# Editing an antibody Fv against ribonuclease VapC

Our target was ribonuclease VapC: MLRAVIDTHALIWYLYGDSRLSLTARNFIEQVAEAGDQLAVSAITLAEMVYLGERERINPQTLERLIAEMASESTLLVEIPLNVAAVLTLKDVPRDIVPELPDRIITATAVSLKLPIITRDRKIQASAISVIW

We began with this antibody Fv: VH: QVQLVQSGAEMKKPGASVKVSCKASGYTFTGYFVHWVRQAPGQGLEWMGWISPSSGATNYAQKFQDWVTMTRDTSINTAYMELRLRSDDTAVYYCARIPLIPPPGGRVDWGQGTLVTVSS VL: DIQMTQSPSFLSASVGDRVTITCRASQGIGKVLAWYQQKPGKAPKLLIYAADRLGRGVPSRFGGSGSGTEFTLTISSLQPEDFATYYCQQSFSDPETFGPGTKVEIK

The predicted pose of the binder on its target:
Amino acid sequence: MLRAVIDTHALIWYLYGDSRLSLTARNFIEQVAEAGDQLAVSAITLAEMVYLGERERINPQTLERLIAEMASESTLLVEIPLNVAAVLTLKDVPRDIVPELPDRIITATAVSLKLPIITRDRKIQASAISVIW
Amino acid sequence: QVQLVQSGAEMKKPGASVKVSCKASGYTFTGYFVHWVRQAPGQGLEWMGWISPSSGATNYAQKFQDWVTMTRDTSINTAYMELRLRSDDTAVYYCARIPLIPPPGGRVDWGQGTLVTVSS
Amino acid sequence: DIQMTQSPSFLSASVGDRVTITCRASQGIGKVLAWYQQKPGKAPKLLIYAADRLGRGVPSRFGGSGSGTEFTLTISSLQPEDFATYYCQQSFSDPETFGPGTKVEIK
């Protein structure tokens, strides 16, 4: 069962054990895992991780490991492709609140799926979805 | 139920090679890297490298770079570690599934180990 | 490469004692650290992952803490079955290195 969409930074901080991930977000992620439920990862997050690997901000091999593991039925993380429903939902994520296209796409994916978003950016509250942080 | 079953013990001479197998069951083999770790008698654990079963990509510790080859056969869910042996390579060799994404309750699965003895 | 060190290398303690084992990384690894227990002739068993989360089926007397470069494993009330060698391992970056181990003997 999908419980939330996780944004790019929150995902990276979770994988690397980074303290910038809030305790609330970490505990929620662990509760989802304990229940045998899943978190949605937008394909745009995976694209951002390619970019970050090329710029050496993360180990580029991390993405390969993540993609291989997400193909497993028992993994916590599930890829969500960018589809027409998410694209049409971009209109409900105001550009003046969420100006960067990758962040708008991730937010629109959460709105389209009617799921909360795990993100540090509380400005997303202005788009009628719950934020976990 | 996750299992990693390794091939049996081997006795070899320096200069020979050994190929240890690790047959996986109970999970999607291509979904997780297989790690190889060795332990010399009375010594600690030493990471040798990993292989991606999906792509065949490998990463070896520098110490083993010219000596080890890791392969897999996805048709039989089996990983292999081949090592060109020197006299100080006597050890128990383990395969392990060490996920990047922490599973519920934290799981790492180890093979039972394969003793490779190198004697002159 | 990230070097891992452990202290002490060896300790002897009585049943019921509180035991603390320390692991240090040569550079920051966040919380991407695991603790393993290994008994003679057996494969290692995961105790702690993500620095402070218990592995499956691990008794609650085991606890982990730390972040960055310094980490601890605590056994709050040592039991006879806790005779083993304990290893930390970082998986933050390759090569995924282990600490040298801490051997725990029970008096």

Nobody measured binding here; every structure and every effect came from a computational prediction.

## The CDR2 loops

Step 1 combined W50Q in the heavy chain (HC) with R53Q in the light chain (LC). With the starting design as the baseline, the pair was predicted to lower affinity sharply. I'll number each chain sequentially, and residues without HC or LC belong to the target.

HC Trp50 had rested against Gln61, while LC Arg53 had hydrogen-bonded to Asn27, close to the like charge of Arg26. The variant could not be placed reliably, so any relief of that repulsion apparently failed to cover the losses. The starting design remained the current lead.

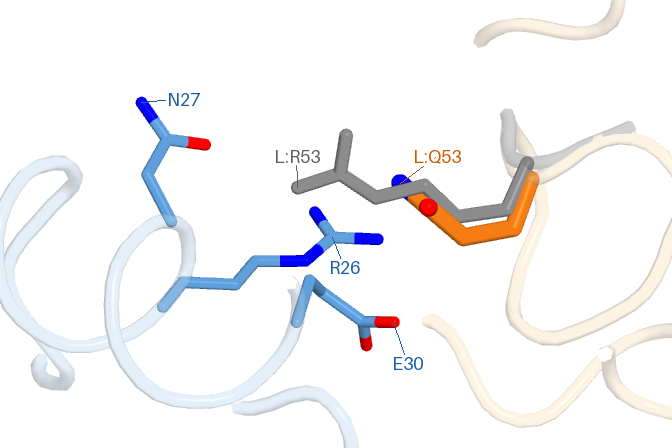
LC R53Q laid onto the earlier pose, with the old side chain gray, the new one orange, and target residues Arg26, Asn27 and Glu30 blue. Only one of the repeated predictions is pictured each time, with dashes for its possible hydrogen bonds; the text follows the consensus of the predictions, so the two can differ.

## The base of CDR-H3 and the CDR1 loops

In step 2, the mutant was HC I98L, and the prediction classed it as affinity-reducing. HC Ile98, in CDR-H3, had made a backbone hydrogen bond to Arg65. Leucine has the same backbone but branches farther out, which may have unsettled the loop, though there was no trustworthy pose to check. We left the edit behind.

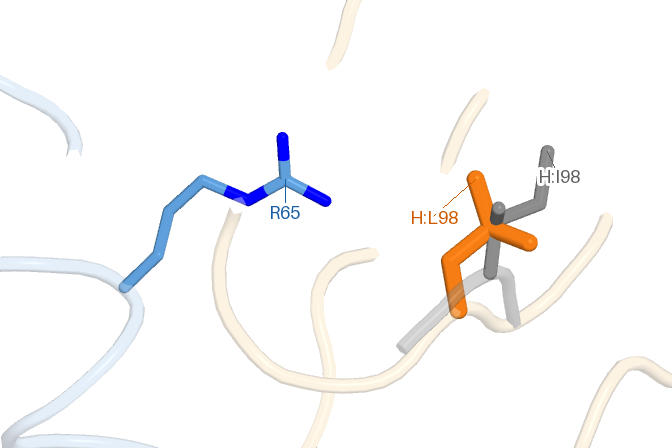
HC I98L laid onto the earlier pose, beside Arg65.

Step 3 brought HC Y32R with LC G30Y, and the predicted verdict was an improved binder. In CDR-H1, HC Tyr32 had leaned on Glu69 and hydrogen-bonded to Ser72, whereas arginine only grazed Ser72, Ser74 and Thr75. In CDR-L1, LC Gly30 had hardly reached Tyr16, and the new tyrosine packed against it.

Elsewhere, HC Ile101 picked up Leu15, LC Arg53 formed a salt bridge with Glu30, and LC Ser91 gained a backbone hydrogen bond to Arg65. The added aromatic surface was a tempting explanation, but neither edit was tested alone. Both went into the current lead.

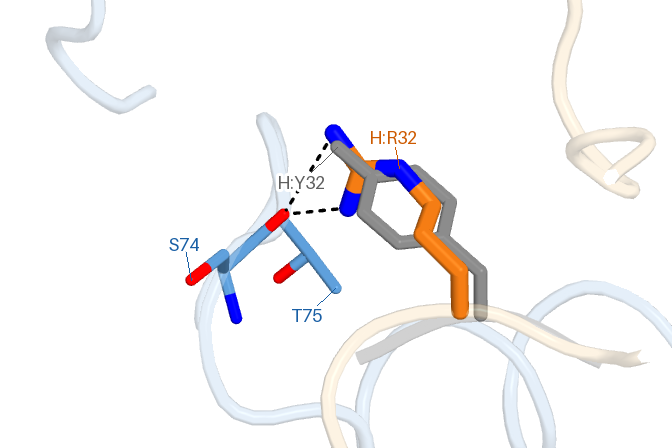
HC Y32R near Ser74 and Thr75, with the old binder laid onto the new pose.

## CDR-H3 around Leu15

Step 4 was HC I101L. With the current lead as the baseline, it kept predicted affinity about level. Isoleucine had touched Leu15, Leu66, Glu69 and Leu77; leucine held on to Leu15 and Leu77. This largely hydrophobic patch seemed to accept either shape, and we stayed with isoleucine.

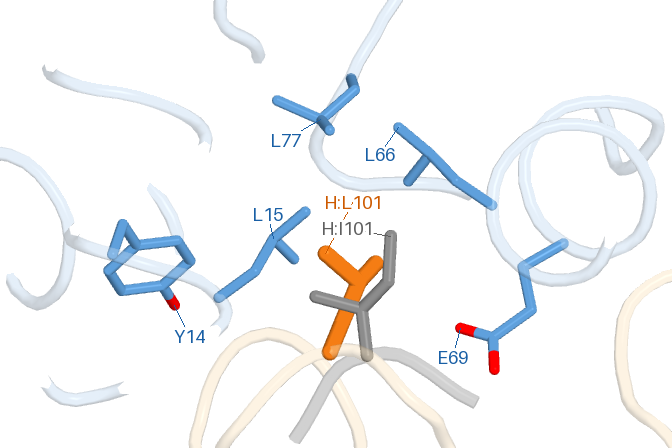
HC I101L among Tyr14, Leu15, Leu66, Glu69 and Leu77.

The step 5 mutant, HC P99L with HC P102Q, was classed as affinity-neutral in the prediction. HC position 99 only skimmed Glu69, before and after. HC Pro102 had made a backbone hydrogen bond to Tyr14, while glutamine lay against Leu15 and bonded to its backbone.

Among other shifts, LC Asp52 gained a salt bridge with Arg26 as LC Arg53 lost its bridge with Glu30. Gains and losses plausibly cancelled, and neither edit was kept.

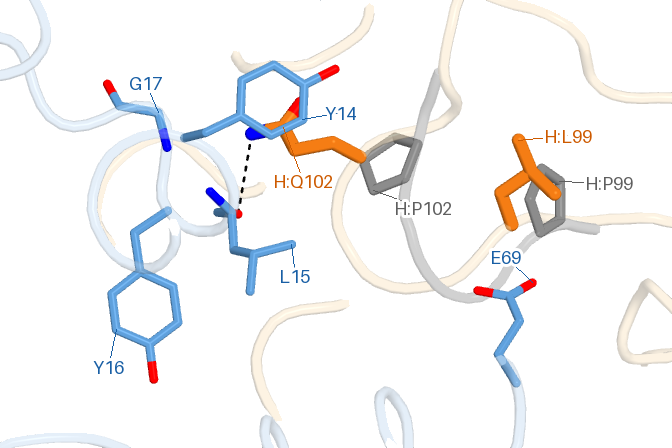
HC P102Q and HC P99L, with Tyr14, Leu15, Tyr16, Gly17 and Glu69.

## The surfaces at Tyr16 and Arg65

For step 6, the variant carried LC V32L and LC F92W, and the computed verdict was a badly impaired binder. Both positions still met Tyr16. The tryptophan, in CDR-L3, also kept phenylalanine's contacts with Asn59 and reached Ile58.

However, HC Ile101 lost Leu15, HC Pro104 lost Glu30, and LC Ser91 lost its bond to Arg65. My reading was that extra bulk around Tyr16 displaced other parts of the interface. The current lead stood.

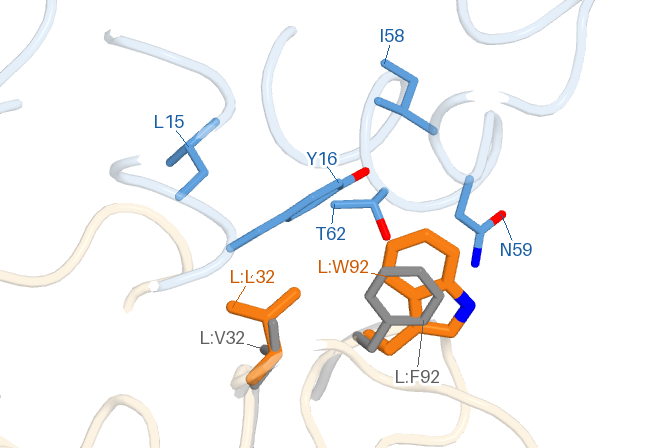
LC F92W and LC V32L, with Leu15, Tyr16, Ile58, Asn59 and Thr62.

Step 7, LC S91T, left modelled affinity roughly at the current lead's baseline. Serine and threonine made the same backbone hydrogen bond from CDR-L3 to Arg65, so the added methyl group appeared to matter little. The edit was not adopted at this step.

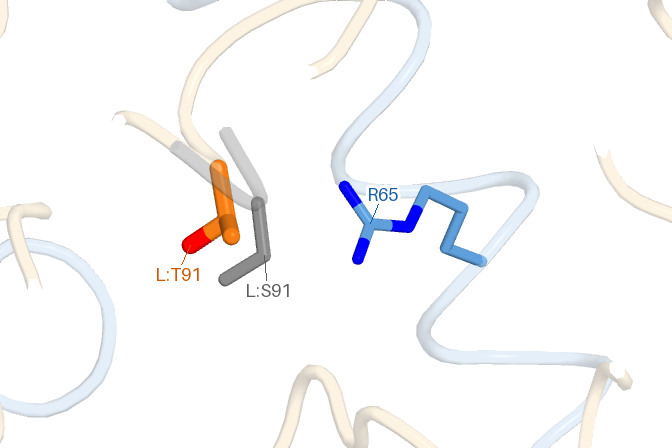
LC S91T beside Arg65.

Step 8 paired HC L100A with HC P104L, a mutant predicted to be affinity-reducing. HC Leu100 had lain along Arg65 and made a backbone hydrogen bond to Glu69; alanine touched both but lost the bond. HC position 104 moved from Glu30 and Ala33 over to Glu69 and Leu76, and HC Pro102 lost its bond to Tyr14.

That suggested a rearranged CDR-H3, perhaps because a stiffening proline had gone, although either edit could have contributed. We kept neither.

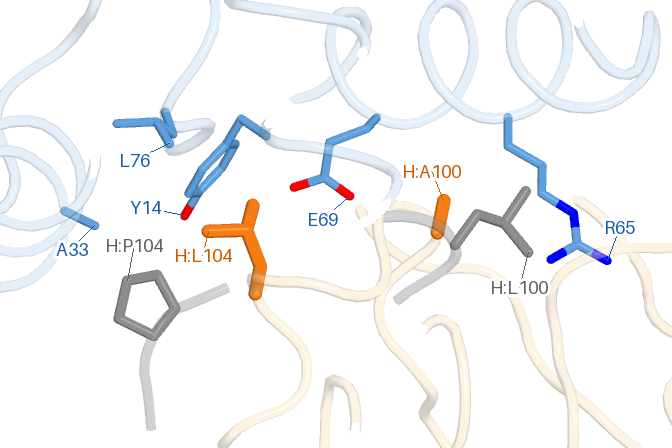
HC P104L and HC L100A with Tyr14, Ala33, Arg65, Glu69 and Leu76, the old binder laid onto the new pose.

Step 9 gave us HC P102A with LC S93P, and the predicted verdict was a severely impaired binder. HC Pro102 had bonded through the backbone to Tyr14, and LC Ser93 had hydrogen-bonded to Gln61. No dependable pose emerged afterward. Removing one proline and adding another could have reshaped either CDR3 loop, and both edits were dropped.

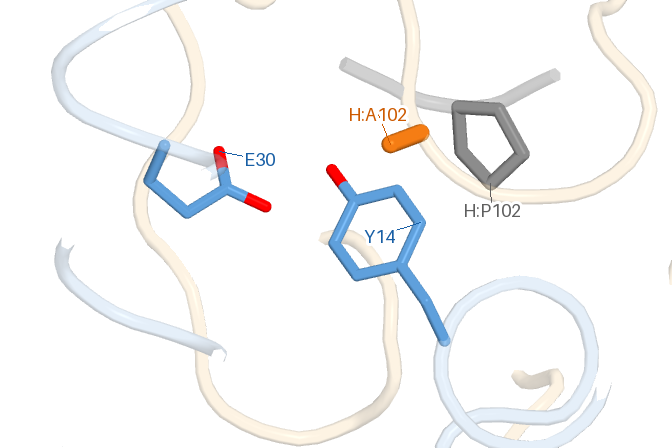
HC P102A with Tyr14 and Glu30.

Step 10 combined LC S91T with LC E96L. Against the current lead, the pair raised predicted affinity. Threonine preserved the backbone bond to Arg65, while leucine gave up glutamate's salt bridge and scarcely reached that arginine.

Since LC S91T alone had been neutral on the same background, the gain pointed to LC E96L, alone or in concert with it. The contacts did not explain why. Possibly the glutamate had cost more to strip of water than its salt bridge repaid. Both edits were carried forward.

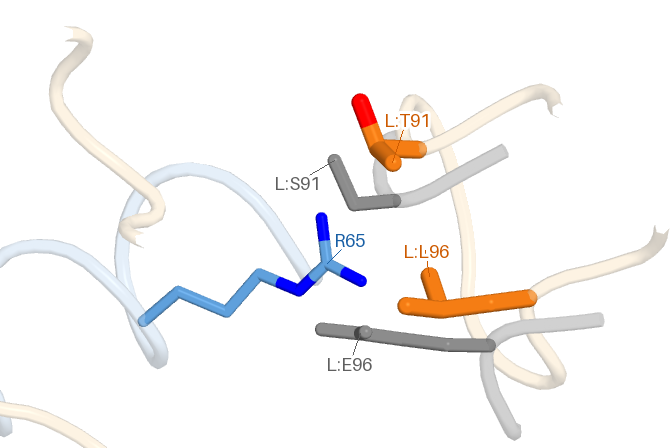
LC S91T and LC E96L beside Arg65.

## CDR-L1 and its neighbors

In step 11, the mutant was LC Y30L with LC F92L, and its computed class was strongly affinity-reducing. Both leucines still touched Tyr16, as the rings had. But LC position 92 lost its packing against Asn59 and its backbone bond to Arg65.

Hydrogen bonds also disappeared between HC Pro102 and Tyr14, LC Lys31 and Tyr16, and LC Ser93 and Gln61, despite some new packing elsewhere. One or both rings may have helped seat the loops, and we retained them.

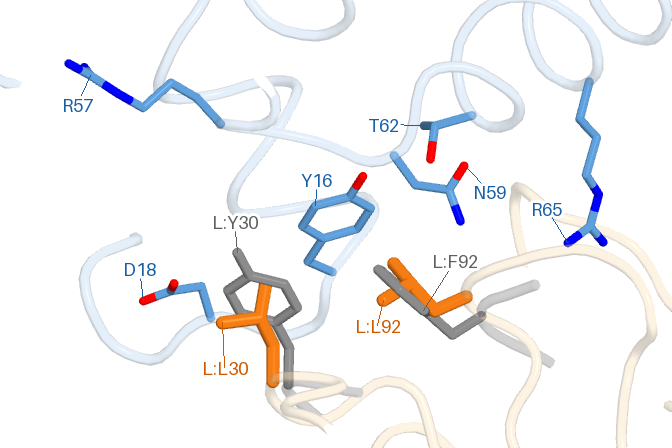
LC F92L and LC Y30L, with Tyr16, Asp18, Arg57, Asn59, Thr62 and Arg65.

For step 12, LC K31R, the predicted verdict was an equivalent binder. Lysine and arginine each sat against Gly17 and bonded backbone to backbone with Tyr16. A main-chain contact would be expected to survive a swap between long, positive side chains. We stayed with lysine.

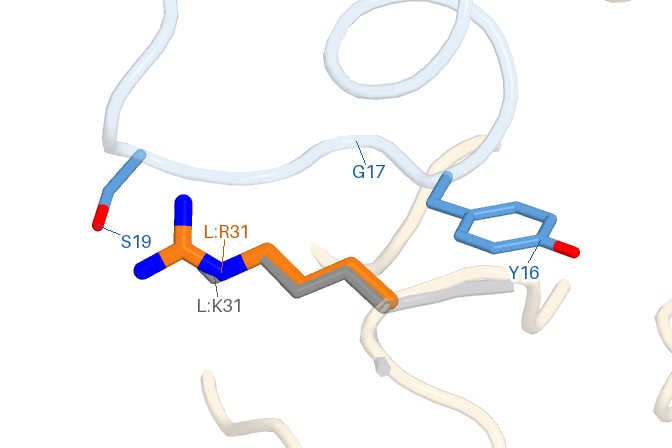
LC K31R with Tyr16, Gly17 and Ser19.

## CDR-H3 and CDR-L1 against the target's helices

Step 13 joined HC L100R to HC I101L, and modelled affinity fell far below the current lead's baseline. Arginine still packed against Arg65, but it brought positive charges together and lost leucine's contacts with Glu69, including the backbone bond. HC position 101 kept Leu15 and Leu66 and added Glu69.

Because HC I101L alone had been neutral on an earlier lead, charge repulsion was the likelier cause. Neither edit went forward.

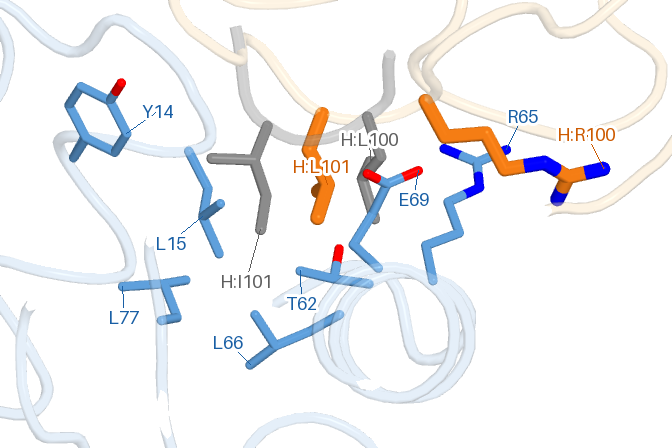
HC I101L and HC L100R, with target residues including Leu15, Arg65, Leu66 and Glu69.

The step 14 mutant, LC Y30H with LC V32Y, was predicted to be heavily affinity-reducing. LC Tyr30 and LC Val32 had both pressed against Tyr16, and the variant found no convincing placement. A smaller, more polar ring at the first position or crowding at the second could have been responsible. The current lead was unchanged.

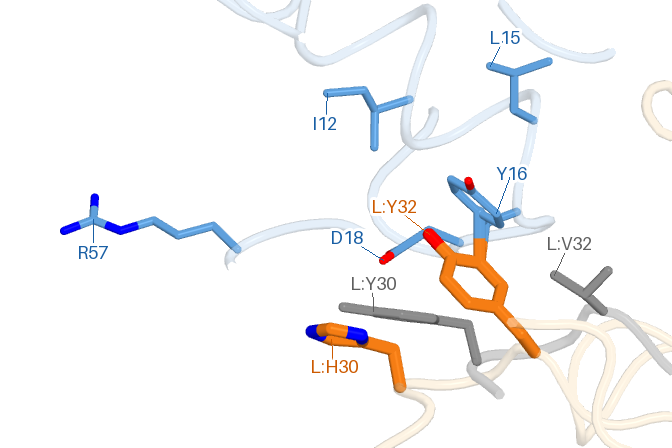
LC V32Y and LC Y30H, with Ile12, Leu15, Tyr16, Asp18 and Arg57.

Step 15 was the HC P103V variant, and the computed verdict was an improved binder. The proline had made no consistent contact with the target, and valine merely brushed Tyr14, so direct contact explained little. Releasing the middle of a run of prolines may have let CDR-H3 settle more comfortably. This variant became the current lead.

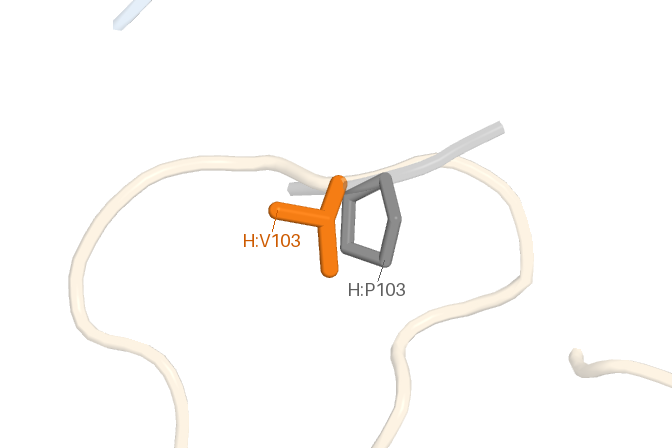
HC P103V, with no target residue near enough to be drawn.

## CDR-L3 beside Asn59 and Gln61

Step 16 combined HC I101L with LC S93D. Relative to the current lead, the pair greatly lowered predicted affinity. Leucine kept isoleucine's contacts with Leu15 and Glu69 and added Leu66. Aspartate hydrogen-bonded to Asn59 and Gln61, which serine had only grazed in this lead.

Meanwhile, HC Leu100 lost its backbone bond to Glu69, HC Pro102 and HC Pro104 lost packing against Tyr14 and Glu34 respectively, and LC Lys31 came near the like charge of Arg26. The local gains apparently came at a wider cost, and we kept neither edit.

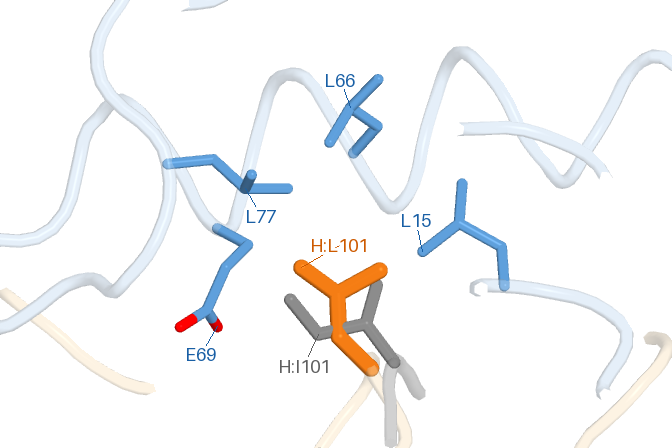
HC I101L with Leu15, Leu66, Glu69 and Leu77.

In step 17, the mutant was LC Y30I with LC S93D, and the prediction classed it as strongly affinity-reducing. Isoleucine kept tyrosine's contact with Tyr16 and added Asp18, and aspartate again bonded to Asn59 and Gln61. LC Arg56 gained a salt bridge with Glu34, while LC Arg53 stopped packing against Arg26.

Those contacts did not account for so large a drop. The aspartate shared with step 16 was a suspect, perhaps through the cost of burying its charge, but it was never tested alone. The current lead stayed.

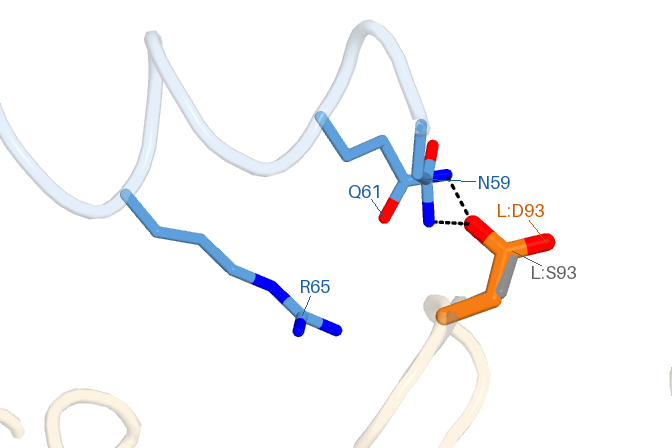
LC S93D with Asn59, Gln61 and Arg65.

## The whole interface

The best design overall came from step 15 and was predicted to bind far better than the start. It carried HC Y32R, HC P103V, LC G30Y, LC S91T and LC E96L.

Its sequence was: VH: QVQLVQSGAEMKKPGASVKVSCKASGYTFTGRFVHWVRQAPGQGLEWMGWISPSSGATNYAQKFQDWVTMTRDTSINTAYMELRLRSDDTAVYYCARIPLIPVPGGRVDWGQGTLVTVSS VL: DIQMTQSPSFLSASVGDRVTITCRASQGIYKVLAWYQQKPGKAPKLLIYAADRLGRGVPSRFGGSGSGTEFTLTISSLQPEDFATYYCQQTFSDPLTFGPGTKVEIK

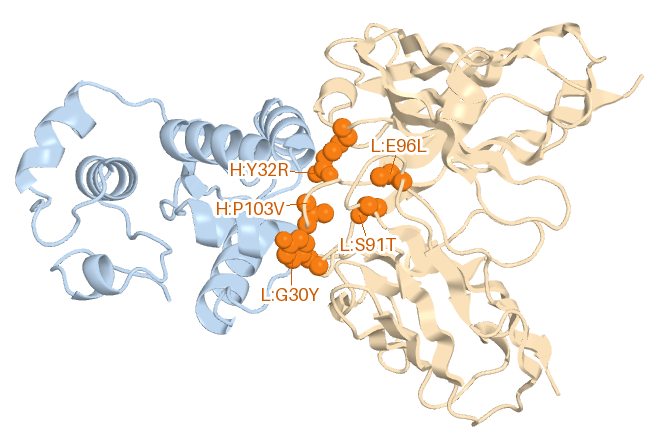
The whole final complex, with the target pale blue, the binder pale orange, and side chains that differ from the start as orange spheres.

So what did VapC want from a binder? Around Tyr16, the predictions favored aromatic rings at LC Tyr30 and LC Phe92, with a compact LC Val32. Lysine or arginine served at LC position 31, and serine or threonine at LC position 91, where the hydrogen bonds ran through backbone.

In CDR-H3, they favored hydrophobic side chains: HC Leu100 against Arg65, with a backbone bond to Glu69, and isoleucine or leucine at HC position 101 against Leu15. HC Pro102 met Tyr14 and Leu15, though glutamine was tolerated there in a paired edit. HC Pro104 covered Glu30, Ala33 and Glu34, and valine was preferred between those prolines.

Near Arg65, they favored leucine over glutamate at LC position 96. In the confidently modelled final interface, LC Asp94 supplied a salt bridge to that arginine, and LC Arg53 paired with Glu30.

The predictions disfavored leucine at HC position 98. The other warnings came from paired edits and were less certain: avoid a positive charge at HC position 100, extra bulk or lost rings around Tyr16, aspartate or proline at LC position 93, and glutamines replacing HC Trp50 and LC Arg53 together. Above all, a new local contact was no guarantee of better predicted binding when the other loops lost their hold.